# Reshaping a nanobody against a rhodanese domain

The starting design is a 124-residue nanobody that sits against strands, loops and a helix of its target, a rhodanese domain-containing protein from Cyanophyceae.

Starting design: EVQLVESGGGLVQPGGSLRLSCAASGFSFLEPAYIGWVRRAPGKGEELVARILPRFNLTSYADSVKGRFTISADISKNTAYLQMNSLRVEDTAVYYCARADVDAASSPNGYEYWGQGTLVTVSS

Target: MTATTSLKPSVTNISPQDFHQLSNSPLLIDVRSQFEYVRGHAKGAINLSLPRILMAQNAYLRQLIVPKWFRDLPKDKPIAVICLTAHRSPIAANSLLKMGFTQVLNVTGGMSQWWQLDYPNVTGNKSE

Here is the predicted structure of the unmutated complex.
């Protein structure tokens, strides 16, 4: 039993079906490599690879290697992460919690499930 | 002991509006759980019309009510709301507030805790 008097931030899992049904999507970050991202990704997803997220935990490296859009995100903004089979996205999600983000979701099943469900897919280095 | 208490139902003419409330106790909206509105009309099954993850303010709607109904939550009051606009006769039903864990919320069968329901009648 936890001893806290308030809820601690933790990663919340969300299925691709539940995510797809949202009327107001959180920011979706695809934590796969850029090569994987450009060959196909969920519509609306922005790419920031897991290695870059892990390095961003260091404050000095964060200023050097992560884009301004990420550094400027409000810590209470809902963020969802996705990878291929949801093995790497939980690691990325926990790194986001360590950086102070309080509303972090992990898309279970990853892009593999996304494609099986035939949800909107985009190619190239653009979110749309 | 999770409890959900609905209010705000009543009789309204087509084209009118109603606002339903769902006051929750026994858990906090800061917990990652769905609050949903499920309706039952006579002779019909259950329809999940709207749901919200209050902690994240993330919502979804059935196609039958998109653009007309808005679900919201007030974390400080531990209360969810369903604003129903442009009501039609086919919206007549008993409306239930219900709670589901995140893994189970895509259909009414995943909702474990239910209120007693509030009747909405849309009639001339």
């Amino acid at each position: 039993m936890t001893a806290t008097t308030s809820l601690k931030p933790s990663v919340t899992n969300i299925s691709p079906q539940d995510f797809h049904q949202l009327s107001n999507s959180p920011l979706l970050i695809d934590v796969r490599s850029q090569f994987e991202y450009v060959r196909g990704h969920a519509k609306g997803a922005i790419n920031l690879s897991l290695p870059r997220i892990l390095m961003a935990q260091n404050a000095y490296l964060r200023q050097l290697i992560v884009p301004k859009w990420f550094r400027d995100l409000p810590k209470d903004k809902p963020i969802a992460v996705i990878c291929l089979t949801a093995h790497r996205s939980p690691i990325a999600a926990n790194s986001l919690l360590k950086m102070g983000f309080t509303q972090v979701l992990n898309v279970t099943g990853g892009m593999s499930q996304w494609w099986q469900l035939d949800y909107p897919n985009v190619t190239g280095n653009k979110s749309e | 002991e999770v409890q959900l208490v609905e209010s705000g139902g009543g009789l309204v003419q087509p084209g009118g509006s109603l606002r339903l409330s769902c006051a929750a106790s026994g858990f906090s909206f800061l917990e990652p759980a769905y609050i949903g509105w499920v309706r039952r009309a006579p002779g019909k099954g259950e329809e999940l019309v709207a749901r919200i993850l209050p902690r994240f303010n993330l919502t979804s709607y059935a196609d039958s009510v998109k653009g007309r109904f808005t679900i919201s939550a007030d974390i400080s009051k531990n209360t969810a709301y369903l604003q129903m606009n442009s009501l039609r006769v086919e919206d007549t039903a008993v409306y239930y507030c219900a709670r589901a864990d995140v893994d189970a919320a895509s259909s009414p069968n995943g909702y474990e805790y239910w209120g007693q329901g509030t009747l909405v009648t849309v009639s001339s």

Numbering is sequential along each chain, without an antibody scheme. CDR2 supplies most of the interface: F56 lies on target T12, Q103 and L105, L58 nestles against target L22, N24, P26 and L105, and T59 hydrogen-bonds to target S23 and N24. Binder R51 forms a salt bridge with target D18, while CDR1 reaches target L7 and T12.

All structures and outcomes here are computed predictions, assessed at the interface rather than measured. The baseline is the best design so far.

## 1. F56H

What happens if histidine replaces F56, the CDR2 ring lying on target T12, Q103 and L105?

Prediction: The variant scores above the baseline and replaces it. H56 keeps that packing and adds hydrogen bonds to target T12 and Q103. A polar ring probably suits this partly polar strand surface.

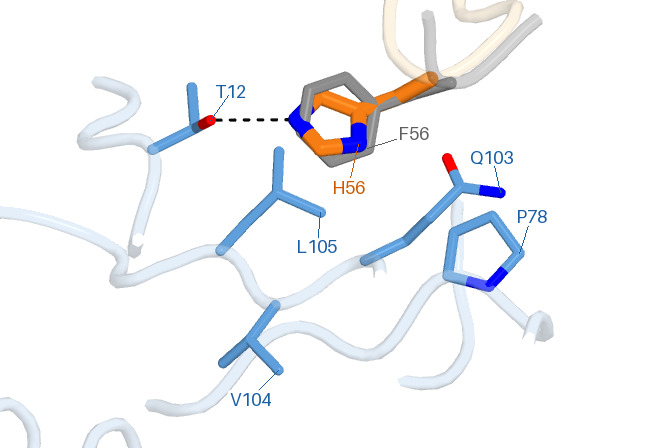
F56H beside target T12, Q103 and L105, with the old side chain gray, the new one orange and target residues blue. These views use one predicted model apiece and draw its polar contacts as dashes; the text goes by what most predictions agree on, which may be fewer bonds.

## 2. L30S and Y34L

In CDR1, L30 rests on target L7, and Y34 grazes target I14 and D18. How do smaller side chains fare?

Prediction: They score far below the baseline and are dropped. S30 only brushes target L7, and L34 only brushes target D18. Lost hydrophobic packing may contribute, though neither edit is isolated.

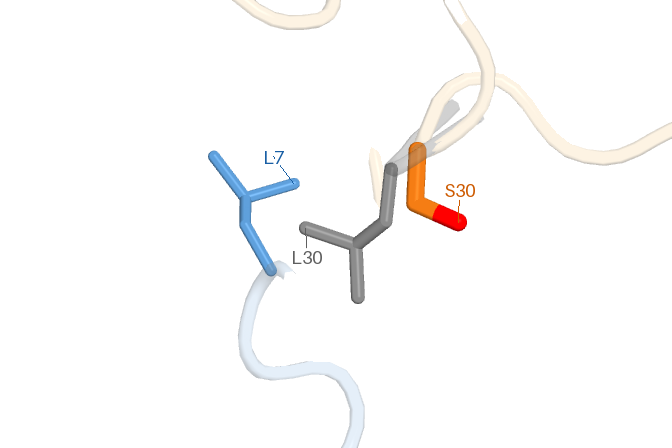
L30S beside target L7.

## 3. L30I and H56S

Binder L30 meets target L7, while H56 bonds to target T12 and Q103. What follows from isoleucine at 30 and serine at 56?

Prediction: The pair scores far below the baseline, which stays. No reliable pose emerges, so contacts cannot explain the result.

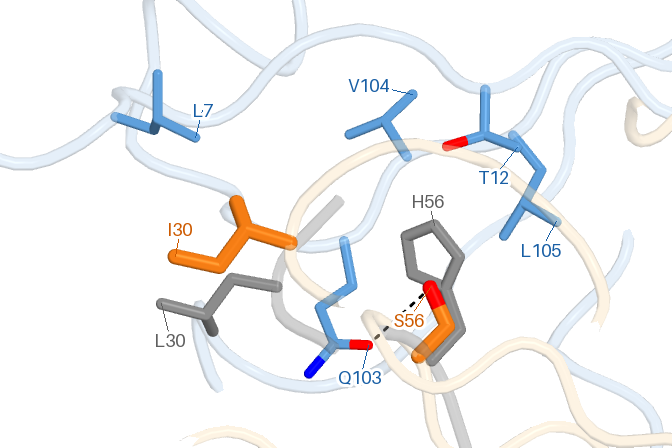
H56S and L30I with target L7, T12, Q103 and L105.

## 4. D103K

D103 in CDR3 has no consistent contact with the target. What does reversing its charge do?

Prediction: Lysine scores above the baseline and is kept. K103 also lacks a steady partner, although binder L30 now reaches target T4. Overall charge or loop shape could be involved, but the contacts leave the cause open.

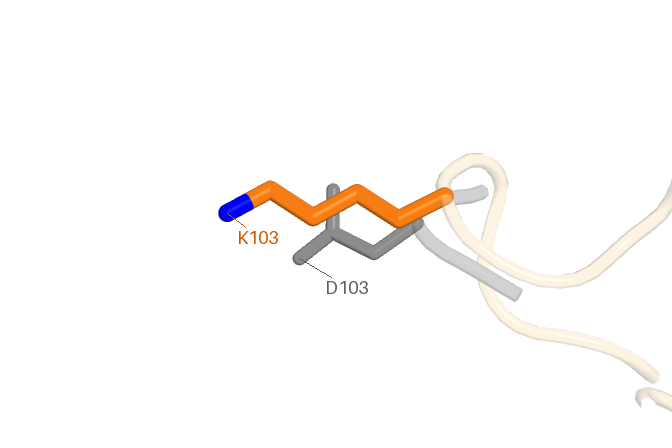
D103K, with no target residue near enough to draw.

## 5. P32D and Y34R

Binder P32 leans on target T12, and Y34 now hydrogen-bonds to target D18. How does CDR1 respond to charges at both positions?

Prediction: This variant scores far below the baseline and is set aside. D32 hydrogen-bonds to target T12 and R34 forms a salt bridge with target D18, while binder L30 loses target T4. The new bonds may not repay the cost of stripping water from charged groups or giving up proline's rigidity.

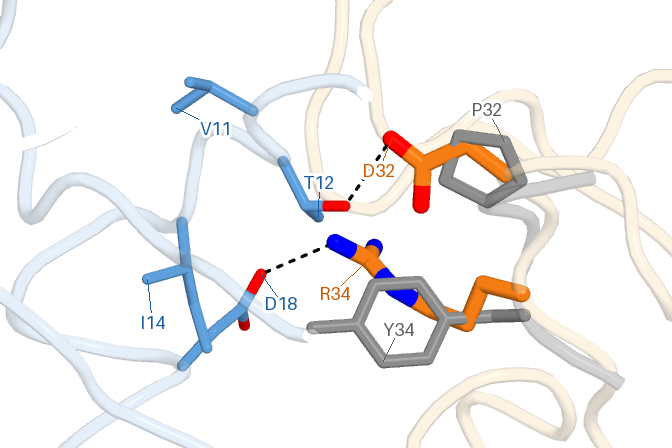
Y34R and P32D near target T12, I14 and D18.

## 6. T59F and A104P

T59 in CDR2 bonds to target S23 and N24 through both backbone and side chain, whereas A104 in CDR3 has no steady partner. What do phenylalanine and proline bring?

Prediction: Together they score above the baseline, and both carry forward. F59 packs against target S23 and N24 while retaining backbone bonds to both. P104 gains a backbone hydrogen bond with target S15, and binder L30 leaves target T4. Broader packing, a stiffer CDR3 or both could be responsible.

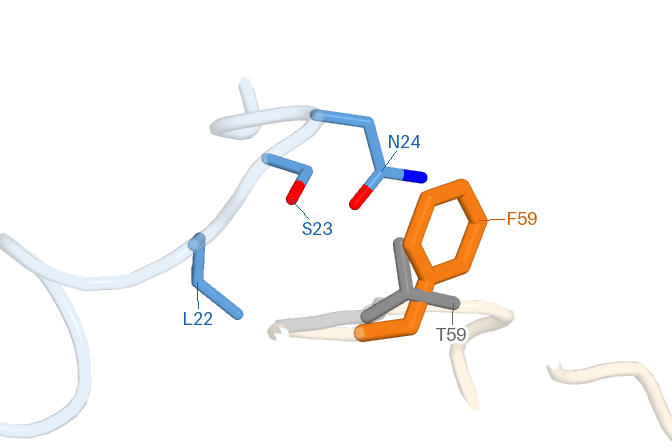
T59F against target L22, S23 and N24.

## 7. S106V

S106 in CDR3 hydrogen-bonds to D18 on the target helix. What if valine takes its place?

Prediction: The variant scores about level with the baseline, so serine stays. V106 lies against target Q17, D18 and Q21, and this packing may offset the lost bond.

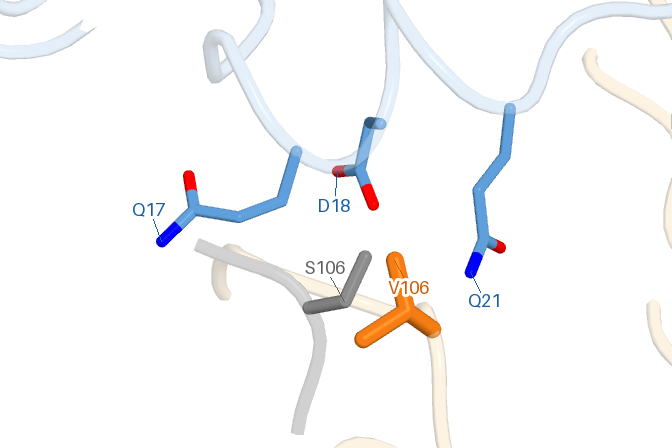
S106V near target Q17, D18 and Q21, with the old binder overlaid on the new pose.

## 8. L30I and R55K

Binder L30 touches target L7, and R55 in CDR2 bonds to the backbone of target T102. Where do two conservative edits lead?

Prediction: They score roughly even with the baseline and are not adopted. I30 makes only light contact with target L7, and K55 switches to the backbone of target S10. This tolerance suggests that H56S is the costlier edit in variant 3.

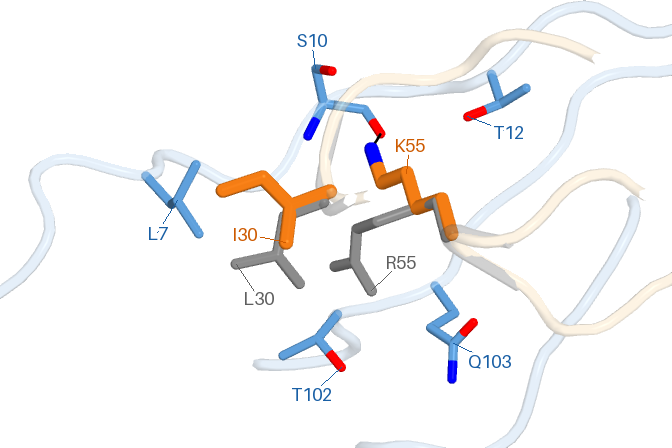
R55K and L30I with target L7, S10 and T102.

## 9. P32L and R55I

With binder P32 on target T12 and binder R55 bonded to target T102, what is the effect of branched hydrocarbon side chains at both?

Prediction: The baseline holds, as this pair scores far below it. L32 still meets target T12, but I55 loses the bond and merely skims target Q103. Binder H56 and L58 also lose packing on target L105 and N24 respectively, suggesting that CDR2 sits less snugly.

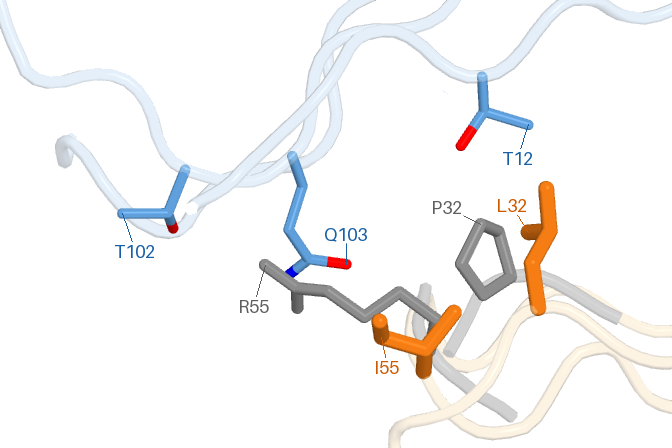
R55I and P32L near target T12, T102 and Q103.

## 10. H56S and S106H

Binder H56 covers target T12, Q103 and L105, while S106 bonds to target D18. What if histidine and serine trade places?

Prediction: The swap scores far below the baseline and is discarded. S56 bonds to target Q103 but loses the ring's packing and the bond to target T12. H106 touches target Q17 and bonds to D18, and binder R55 gains bonds to target S10 and Q103. Extra hydrogen bonds apparently cannot replace the ring at 56, though that edit is not tested alone.

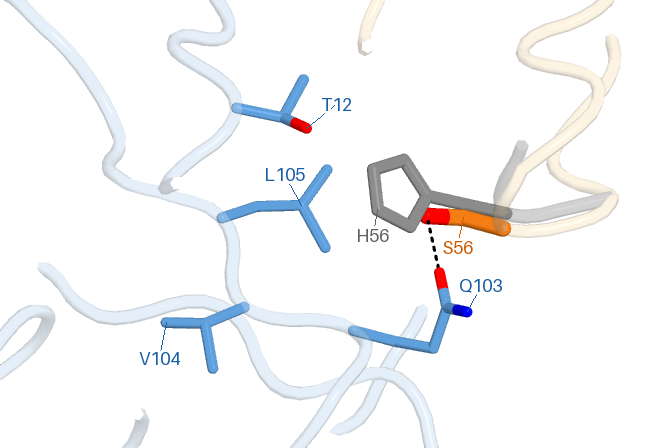
H56S beside target T12, Q103 and L105.

## 11. P104L

The backbone of binder P104 hydrogen-bonds to target S15. How does leucine compare?

Prediction: It scores about the same as the baseline, and proline remains. L104 has no lasting target contact, so neither that bond nor proline's rigidity seems essential.

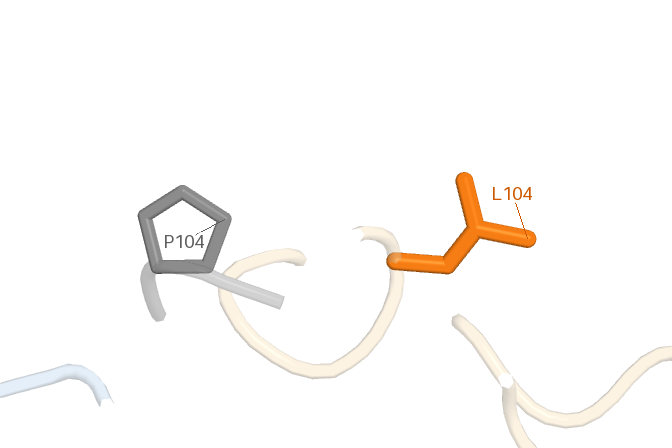
P104L, with the old binder overlaid on the new pose and no target residue close enough to show.

## 12. F59I and S106M

Binder F59 lies along target S23 and N24, and S106 bonds to target D18. What comes of isoleucine and methionine here?

Prediction: Scoring far below the baseline, the variant is dropped. Its placement on the target is uncertain, which leaves the cause unresolved.

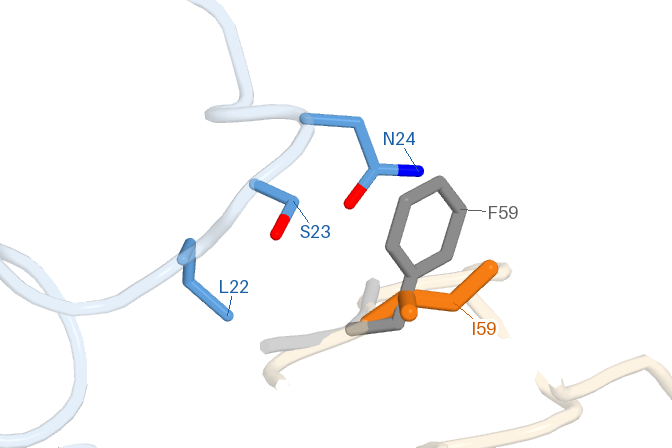
F59I beside target L22, S23 and N24.

## 13. R55H and A105L

Binder R55 bonds to the backbone of target T102, while A105 in CDR3 has no regular partner. How do histidine and leucine perform?

Prediction: They score far below the baseline, and neither is kept. H55 preserves that bond and adds a backbone bond to target Q103, L105 finds no steady contact, and binder P104 gains packing on target N13. These contacts do not account for the drop.

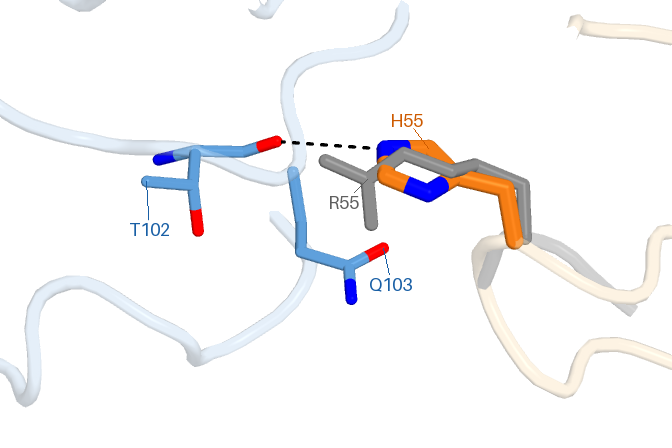
R55H near target T102 and Q103.

## 14. Y34F and R51N

Binder Y34 hydrogen-bonds to target D18, and binder R51 pairs with the same acid and bonds to target Q21. What happens without the hydroxyl and the positive charge?

Prediction: The variant scores above the baseline and takes over. F34 packs against target I14 and D18, N51 has no steady contact, and binder S106 gains packing on target Q17. Nonpolar contact may suit this patch better than bonds that compete with water, but the credit belongs to the pair.

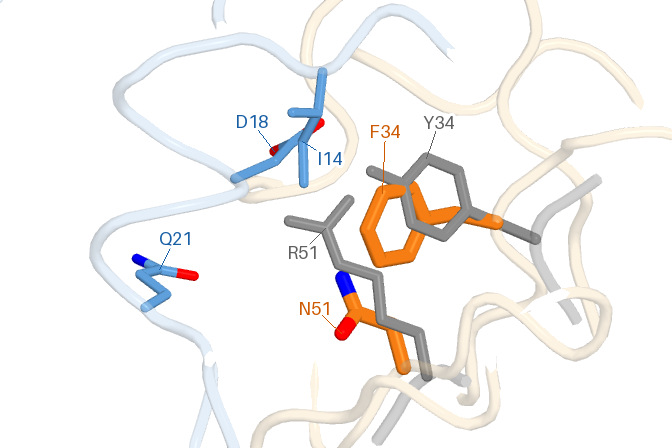
Y34F and R51N with target I14, D18 and Q21.

## 15. F34K and F59A

Binder F34 rests on target I14 and D18, and F59 on target S23 and N24. What if these rings become lysine and alanine?

Prediction: The result scores far below the baseline, which is retained. Losing aromatic packing is a plausible cause, but there is no dependable pose to confirm it.

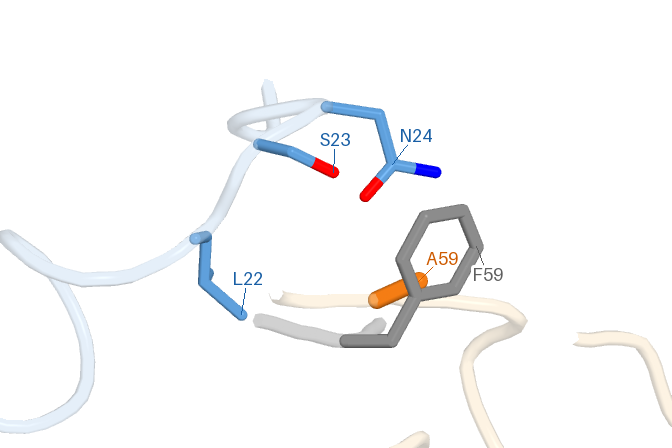
F59A beside target L22, S23 and N24.

## What the target wants

The best design is variant 14, which scores far above the start and has a confidently predicted interface. It carries Y34F, R51N, F56H, T59F, D103K and A104P.

Final design: EVQLVESGGGLVQPGGSLRLSCAASGFSFLEPAFIGWVRRAPGKGEELVANILPRHNLFSYADSVKGRFTISADISKNTAYLQMNSLRVEDTAVYYCARADVKPASSPNGYEYWGQGTLVTVSS

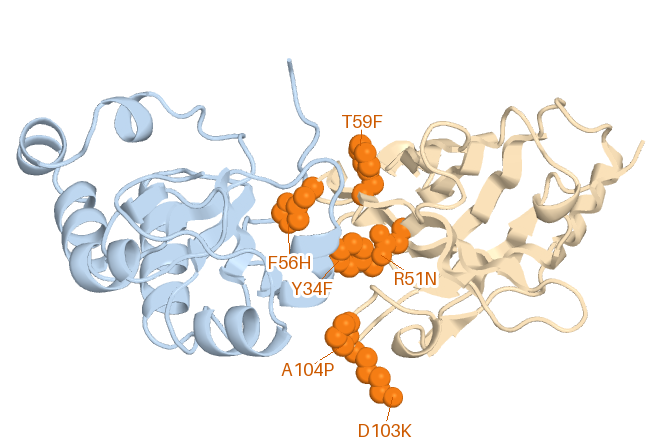
The final complex, with the target pale blue, the binder pale orange and the changed side chains as orange spheres.

The predictions favor an interface centered on CDR2: a polar ring at 56 for target T12, Q103 and L105, and an aromatic at 59 with its backbone bonded to target S23 and N24. Binder L58, never edited, provides hydrophobic packing between them.

In CDR1, the favored design keeps L30 on target L7 and P32 on target T12, and places F34, accompanied by N51, on target I14 and D18. CDR3 meets target S15 and the adjoining helix through positions 104 to 106. It tolerates leucine at 104 or valine at 106, and does better with lysine than aspartate at 103.

The predictions argue against removing the rings at 56 and 59, placing a positive charge at 34, and replacing P32 or the basic side chain at 55, although each warning rests on paired edits. An added hydrogen bond or salt bridge does not by itself ensure better predicted binding.